Nanobody mutations against a LexA repressor DNA-binding domain-containing protein

A serine on a helix stands out at this site, offering both its hydroxyl and its backbone to a binder. It belongs to the target, a LexA repressor DNA-binding domain-containing protein from Microbacteriaceae.

Target sequence: MPLFTELTADETAPVWARRAVRFIHRHTRERGQPPTFREVFAELAAHDPDAAERQEAWSSASVRYLTMVHWRRRGWIRFRREPRTLRSGPAAGELFTLGPTRYTPTRKSRA

Starting nanobody: QVQLVESGGGLVQAGGSLRLSCAASGFTSSIIEMNWFRRAPGKEREFVAAIRWRSGSTFYTDSVQGRFTISRDHAKNTVSLQMNSLRPEDTAVYYCAAEDSRSVNEFSYWGQGTRVTVSA

The predicted pose of the binder on its target:
């Protein structure tokens, strides 16, 4: 699967965006400022079992930029034009309450 | 370090075609991706198309998919954008941009732009 498709498709994007939001919070806490887009993508690539096969896509500025714009449109992140302005977005909470394998400890039939 | 010069812009009627070209010179061996962006009057610069320099893999914004084709010529150090089925909404200044392997910023090198006007 092409990386950009995986980062933006309804079925797969939430897993990646959740990891990104967790990293944004952790990096901000530990370093006193948010990560850059490159720093987020480096973290994500480290968790991709296929990273070697799709290294060109992971290093693409276009893939990084368009992925971040897509996630902002979904409400999962927000940022301004200036560097190090990444924050979780108003809909980021849904990343932590959706998906049966992630954090659905109580709800019903999908666990 | 890397210099980018666009050409090929002009005035064309809707439904027409134009081919933009971007010549890269200077220290070009570090280039890993070449791109086209555009800025419409009163709007922010937006991504149009990208090509990975070595593999030739391409990527397009949705609004140009199927109408525009980005290509590269290693011998001439150029990237081109074939624009077909042009619409008035494609009216913009088109910029060539490059990312190299040493850059901290998303796109370190930019051309001065070439104007494309699509009349109704």
């Amino acid at each position: 699967m092409p990386l950009f498709t995986e980062l933006t498709a309804d079925e797969t994007a939430p897993v990646w965006a959740r990891r990104a939001v967790r990293f944004i919070h952790r990096h901000t806490r530990e370093r006193g400022q948010p990560p850059t887009f490159r720093e987020v993508f480096a973290e994500l690539a480290a968790h991709d079992p296929d990273a070697a096969e799709r290294q060109e896509a992971w290093s693409s500025a276009s893939v990084r930029y368009l992925t971040m714009v897509h996630w902002r449109r979904r409400g999962w992140i927000r940022f301004r034009r200036e560097p190090r302005t990444l924050r979780s977005g108003p809909a980021a909470g849904e990343l932590f309450t959706l998906g049966p394998t992630r954090y659905t400890p109580t709800r019903k039939s999908r666990a | 370090q890397v210099q980018l010069v666009e050409s090929g812009g002009g005035l064309v009627q809707a439904g027409g075609s134009l081919r933009l070209s971007c010549a890269a010179s200077g220290f070009t061996s570090s280039i890993i991706e070449m791109n086209w962006f555009r800025r419409a009057p009163g709007k922010e610069r937006e991504f149009v198309a990208a090509i990975r320099w070595r593999s030739g893999s391409t990527f397009y914004t949705d609004s140009v998919q199927g109408r525009f084709t980005i290509s590269r010529d290693h011998a001439k150090n150029t990237v081109s954008l074939q624009m077909n089925s042009l619409r008035p909404e494609d009216t913009a200044v088109y910029y060539c941009a490059a990312e190299d392997s040493r850059s901290v910023n998303e796109f370190s090198y930019w051309g001065q732009g070439t104007r494309v006007t699509v009349s109704a």

All structures here are modelled, and every effect on binding is predicted rather than measured. Numbering is sequential along each chain and follows no antibody scheme.

That serine is target S62, initially met by binder E33, N35 and F47. Around it, the target presents basic R38 and R64, acidic E56, and hydrophobic F4, F37 and L66. Each variant is built on the running best and compared with it, beginning with the starting nanobody.

1. Q: Does E33L with N35T make the binder stick better in the model? A: No, predicted binding is worse. Both CDR1 residues originally hydrogen-bond to target S62, and E33 also bonds to target S60. The variant cannot be placed reliably. Leucine has no polar side-chain group and threonine has less reach than asparagine, so either could disrupt this network. Neither is kept.

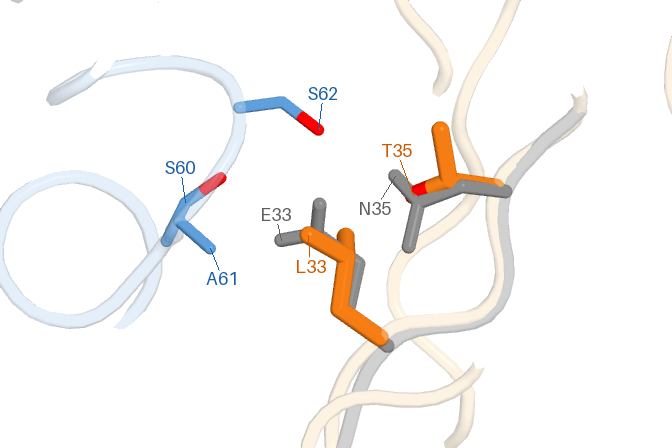
E33L and N35T laid onto the earlier pose, with old side chains gray, new ones orange, and target S60, A61 and S62 blue. The close-ups each come from a single predicted structure, whose polar contacts are dashed; only those that persist from model to model count as bonds in the text.

2. Q: Quick check on A50Q with F107Y: gain, loss, or wash? A: A predicted loss. Binder A50 in CDR2 grazes target S62, while F107 in CDR3 rests against target A61. The variant has no dependable pose. Glutamine may crowd the serine, or the tyrosine hydroxyl may suit a nonpolar contact poorly. The starting design stays.

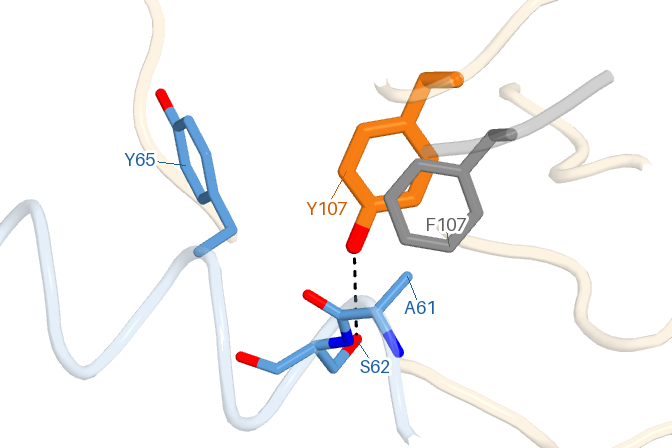
Binder F107Y with target A61, S62 and Y65.

3. Q: Pick the word for binding with E33H and F59Y: stronger or weaker? A: Weaker, as computed. Histidine replaces the carboxylate that bonds to target S60 and S62, and tyrosine adds a hydroxyl where binder F59, in CDR2, meets target F4 and L66. Either change could be costly, but the new contacts are too uncertain to read. Both are dropped.

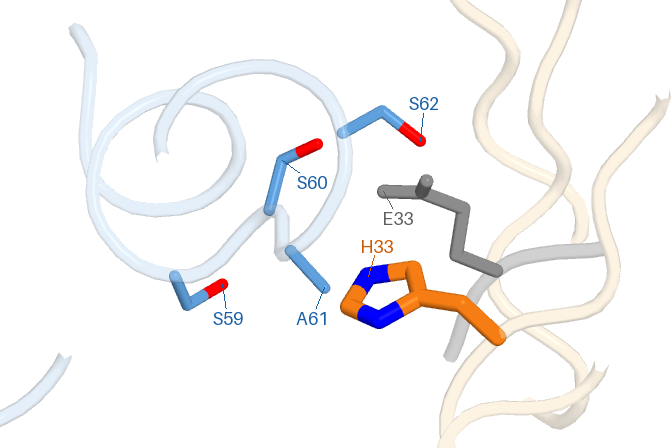
Binder E33H with target S59, S60, A61 and S62.

4. Q: Up, down, or flat: how do N105W and E106Y affect binding? A: Down, in the prediction. In CDR3, N105 only brushes target R38, whereas E106 lies against target F37 and forms a salt bridge with target R64. No trustworthy pose emerges with the aromatics. Lost charge pairing and added bulk are both plausible causes, and the running best is unchanged.

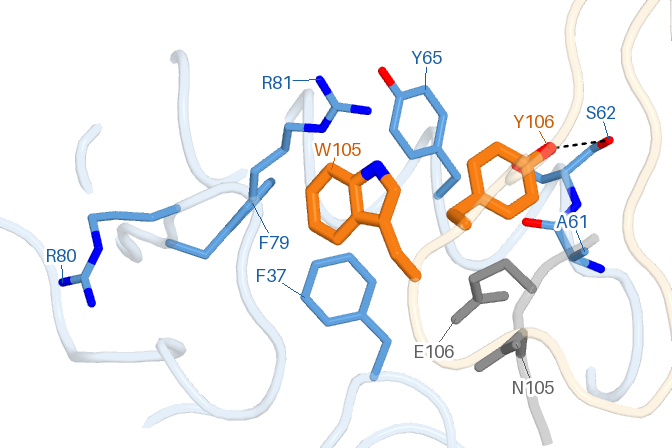
Binder E106Y and N105W with target residues including F37, A61, Y65 and R81.

5. Q: What's the binding verdict on R52H with V104L? A: Favorable: stronger predicted binding. In CDR2, R52 touches target E56 and S60 and hydrogen-bonds to target S59; H52 instead lies against E56 and bonds to it. In CDR3, V104 hardly reaches target R38, while L104 settles on target P83, whose nonpolar ring suits leucine. This comparison cannot divide the credit. Both mutations enter the running best.

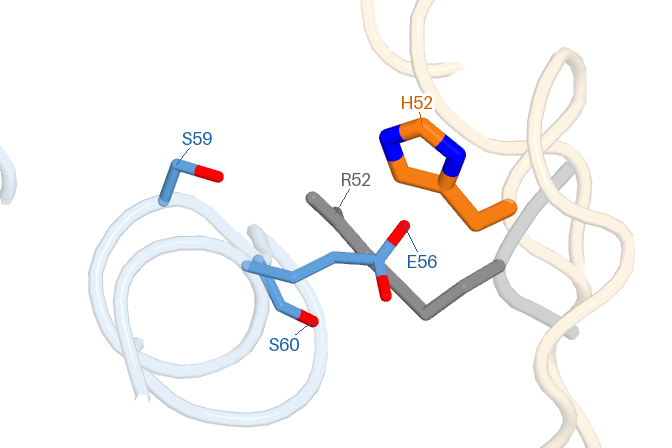
Binder R52H with target E56, S59 and S60.

6. Q: Would you expect F107S to make the binder stick better? A: No, modelled binding is far worse. In the running best, binder F107 covers target A61 and Y65; with serine, the complex has no reliable arrangement. A small polar side chain presumably cannot replace the ring's broad hydrophobic surface. F107 stays.

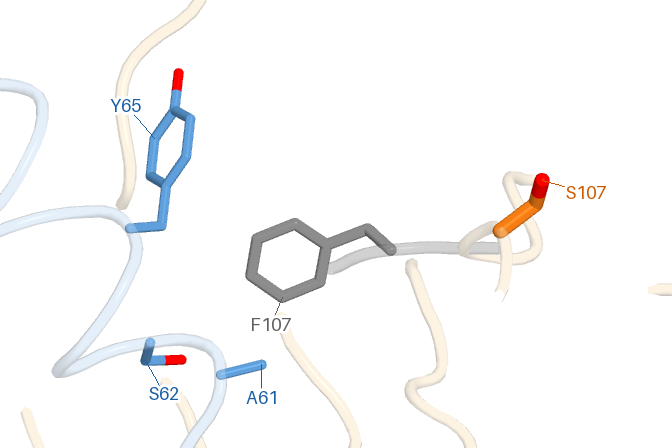
Binder F107S laid onto the earlier pose, with target A61, S62 and Y65.

7. Q: H52S with S101R: gain, loss, or wash? A: A wash, by prediction. Binder S52 gives up histidine's hydrogen bond and snug contact with target E56. At CDR3 position 101, serine and arginine alike only skim target R38. The histidine contact may be worth little, or the mutations may offset each other. Neither is carried forward.

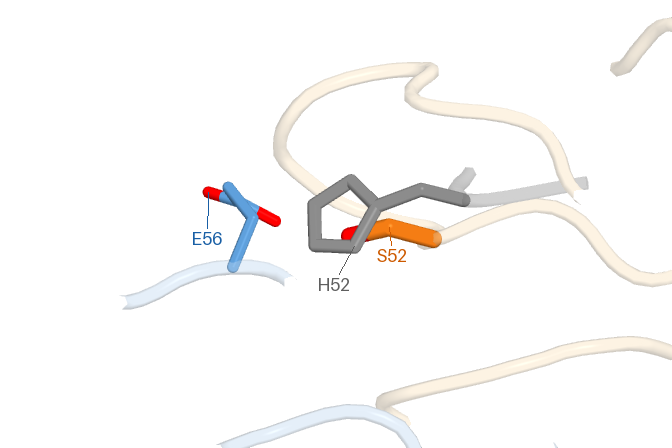
Binder H52S with target E56.

8. Q: Is binding stronger or weaker with N35D and E106M? A: Much weaker in the model. Binder N35 hydrogen-bonds to target S62, and E106 fits against target F37, A61 and R64, pairing with the arginine's charge. The variant's placement is uncertain. Methionine cannot form that salt bridge, and aspartate may bring an unwelcome charge beside the serine. Both are discarded.

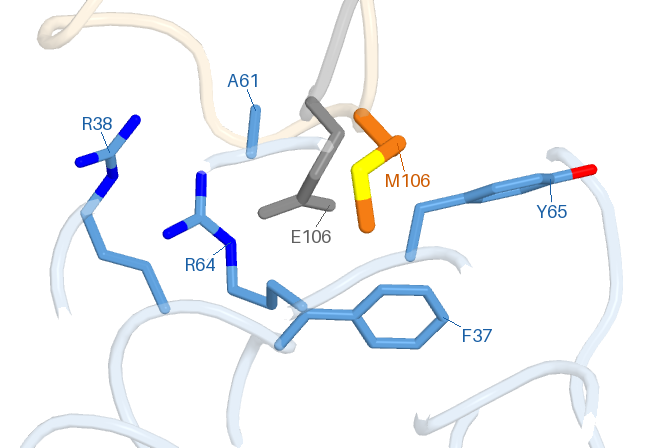
Binder E106M with target F37, R38, A61, R64 and Y65.

9. Q: Does H52R send binding up, down, or leave it flat? A: Up, as predicted. Histidine's hydrogen bond to target E56 gives way to a salt bridge, and arginine also leans on target S59 and bonds to its backbone. Its charge and reach probably help. Elsewhere, binder E33 gains packing and a backbone bond at target A61, while binder S57 loses its bond to E56. This new running best differs from the start only by V104L, which identifies leucine as the helpful mutation in variant 5.

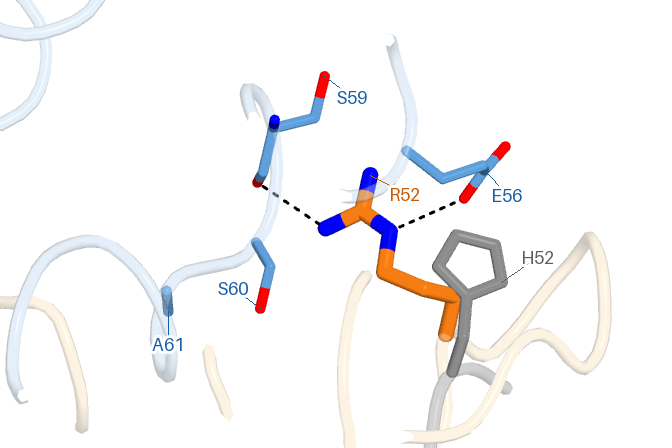
Binder H52R with target E56, S59, S60 and A61.

10. Q: What's the verdict on S55K with E106Y? A: Unfavorable: far weaker computed binding. Binder S55 in CDR2 hydrogen-bonds to target E56, and binder E106 pairs with target R64. Lysine might seem a good partner for E56, yet the variant yields no credible pose. Loss of the glutamate is a suspect shared with variants 4 and 8, though it is not isolated. Neither mutation is kept.

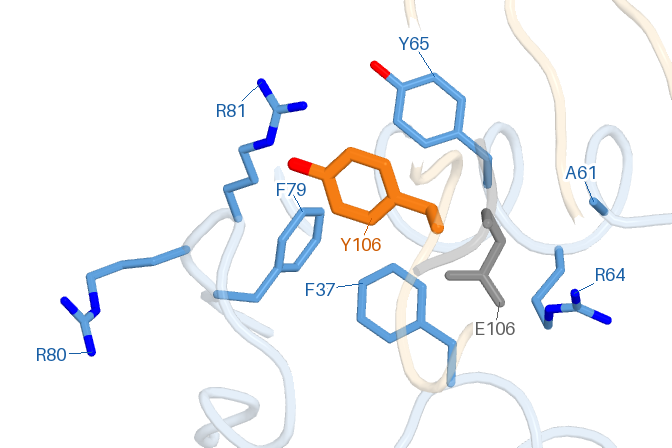
Binder E106Y with target residues including F37, A61, R64 and Y65.

11. Q: Do E106Q and F107Y help the binder hold the target? A: No, predicted binding is far worse. Binder Q106 touches target F37 and Y65 and hydrogen-bonds to R64 and the A61 backbone, but the salt bridge is gone. Y107 keeps the ring's contacts with target A61 and Y65. Binder N35 also loses its bond to target S62, and R52 its packing against target S59. A neutral amide may be a poor substitute for the charge, although the tyrosine could share the blame. Both are dropped.

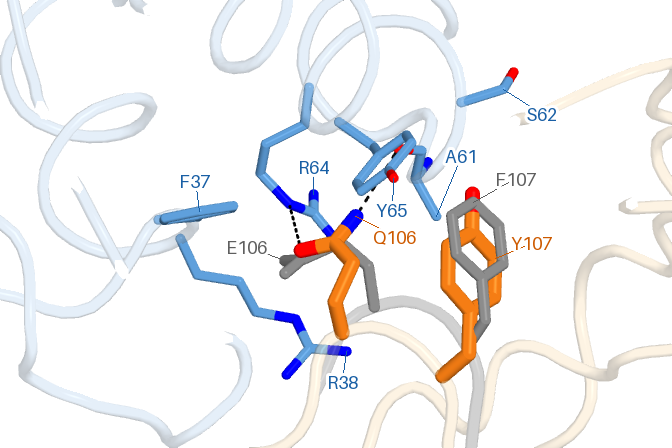
Binder E106Q and F107Y with target residues including F37, A61, R64 and Y65.

12. Q: Quick check on F59Y: gain, loss, or wash? A: A large predicted loss. Binder F59 nestles against target F4 and L66, and one added hydroxyl leaves the model without a convincing pose. This hydrophobic patch probably lacks room or a partner for it. F59Y could therefore account for variant 3, leaving the effect of E33H unknown. F59 stays.

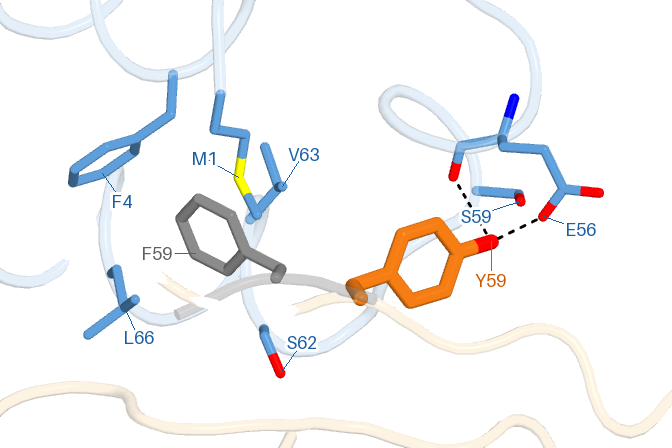
Binder F59Y with target residues including F4, V63 and L66.

13. Q: Stronger or weaker: which describes binding with F59L and L104F? A: Far weaker, as modelled. The binder gives up an aromatic ring beside target F4 and L66 and adds one where leucine meets target P83. The resulting contacts cannot be assigned with confidence. Leucine may underfill the first site, or phenylalanine may crowd the second. The running best stands.

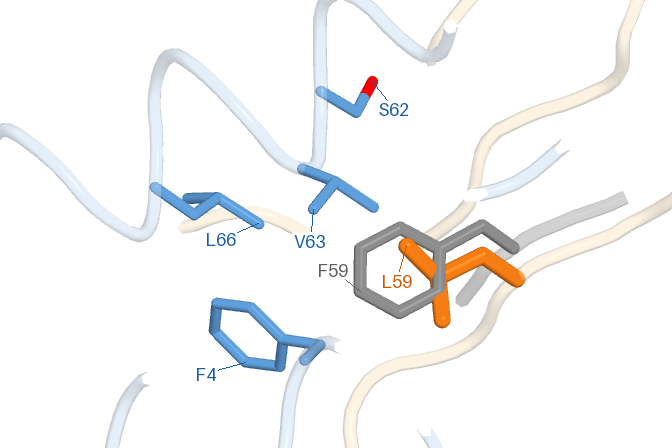
Binder F59L with target F4, S62, V63 and L66.

14. Q: Up, down, or flat for A50S with S101R? A: Up, in the model. Binder S50 turns alanine's glancing contact with target S62 into a hydrogen bond, while R101, like the serine before it, scarcely meets target R38. Binder N35 loses its bond to S62, and R52 gains contact with target S60. The small hydroxyl at position 50 is the more visible explanation, but neither mutation is isolated. Both join the running best.

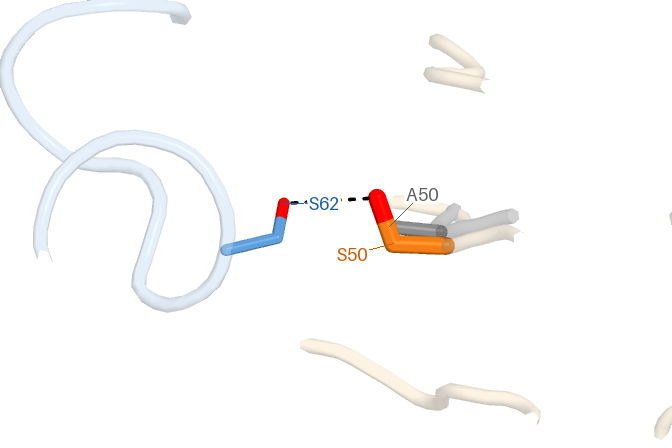
Binder A50S with target S62.

15. Q: What's the binding verdict on S50A with N105D? A: Unfavorable: much weaker predicted binding. Binder A50 cannot keep the bond to target S62, and although N35 regains its own, R52 loses its packing against target S60. Either residue at binder position 105 only grazes target R38, R81 and P83. Binder R45 no longer sits near the like charge of target R81, yet this brings no rescue. The missing hydroxyl may matter, as may the new aspartate. Neither mutation is kept.

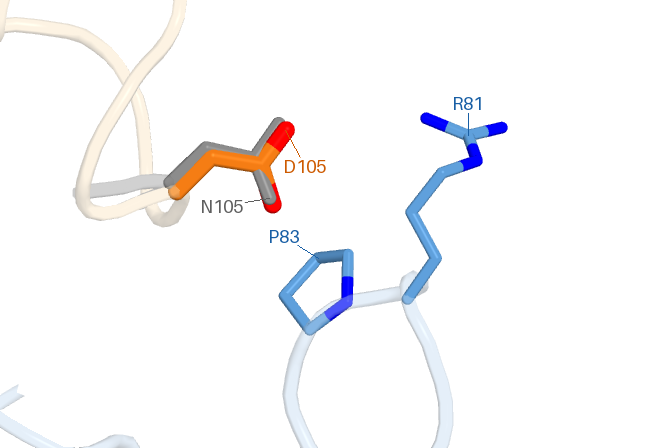
Binder N105D with target R81 and P83.

16. Q: In your view, does R101Q with L104I make the binder stick better? A: No, computed binding is far worse. Binder Q101 still just brushes target R38, and I104 still rests on target P83. Binder R52 loses its packing against target S60, but other shifts look helpful: binder E44 gains a salt bridge to target R73, E106 and F107 gain contact with target Y65 and S62 respectively, and binder R45 is no longer close to target R81. The contacts do not explain so large a drop. Both mutations are discarded.

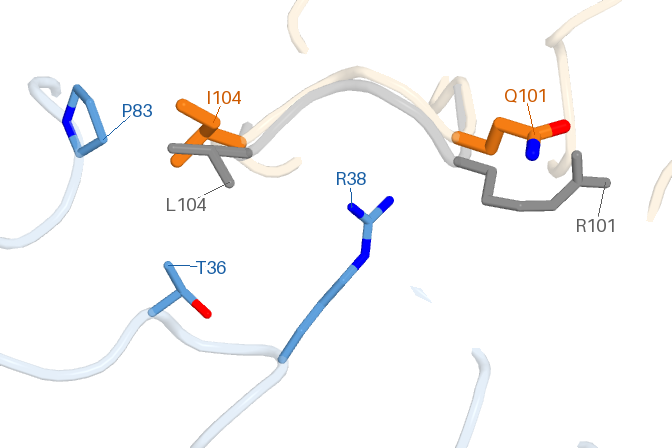
Binder L104I and R101Q with target T36, R38 and P83.

17. Q: N105W with F107I: gain, loss, or wash? A: A large loss is predicted. Binder N105 sits at the fringe of target R38, R81 and P83, while F107 lies against target A61 and Y65. The variant finds no reliable fit. Branched isoleucine may not replace the flat ring, and tryptophan may be too bulky. Neither is adopted.

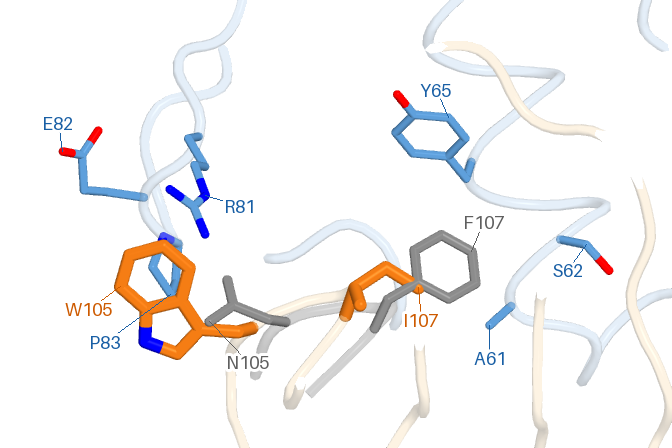
Binder N105W and F107I with target residues including A61, Y65, R81 and P83.

The best design overall is variant 14, which carries A50S, S101R and V104L. Its interface is modelled with confidence, and it is predicted to bind far better than the start.

Final sequence: QVQLVESGGGLVQAGGSLRLSCAASGFTSSIIEMNWFRRAPGKEREFVASIRWRSGSTFYTDSVQGRFTISRDHAKNTVSLQMNSLRPEDTAVYYCAAEDRRSLNEFSYWGQGTRVTVSA

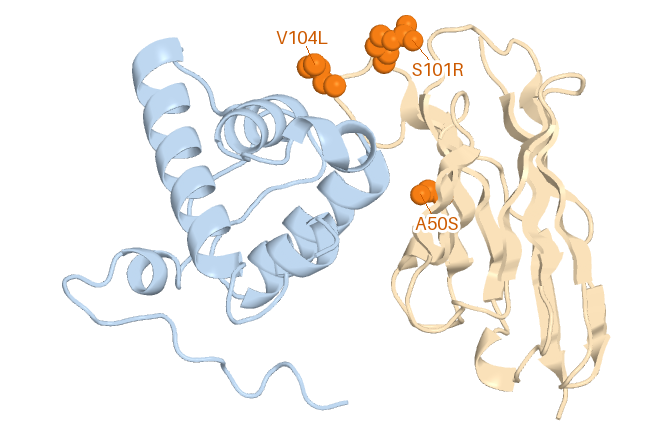
The whole final complex, with the target pale blue, the binder pale orange, and side chains that differ from the start as orange spheres.

Against this target, the predictions favor matched charges: binder E99 facing target R38 and R64, binder E106 facing R64, and arginine rather than histidine at binder position 52, near target E56 and S59. In the final model, that arginine engages target S59 and S60, while binder S55 and S57 bond to E56. Around target S62, the favored design supplies hydrogen bonds from binder E33 and a small S50. Binder R101 is retained, though its contacts reveal no clear role.

The predictions also favor closely fitted hydrophobic side chains: binder F59 against target F4 and L66, F107 against target A61 and Y65, and L104 against target P83. The binder's framework adds F47 against target S62 and L66, and its own F37 against target Y65.

The clearest things to avoid are tyrosine at binder position 59 and serine at 107, each predicted to be very costly alone. Every variant that replaces binder E33 or E106 also fares worse in the models, though always alongside another mutation. Even a substitution that looks conservative deserves caution at this site.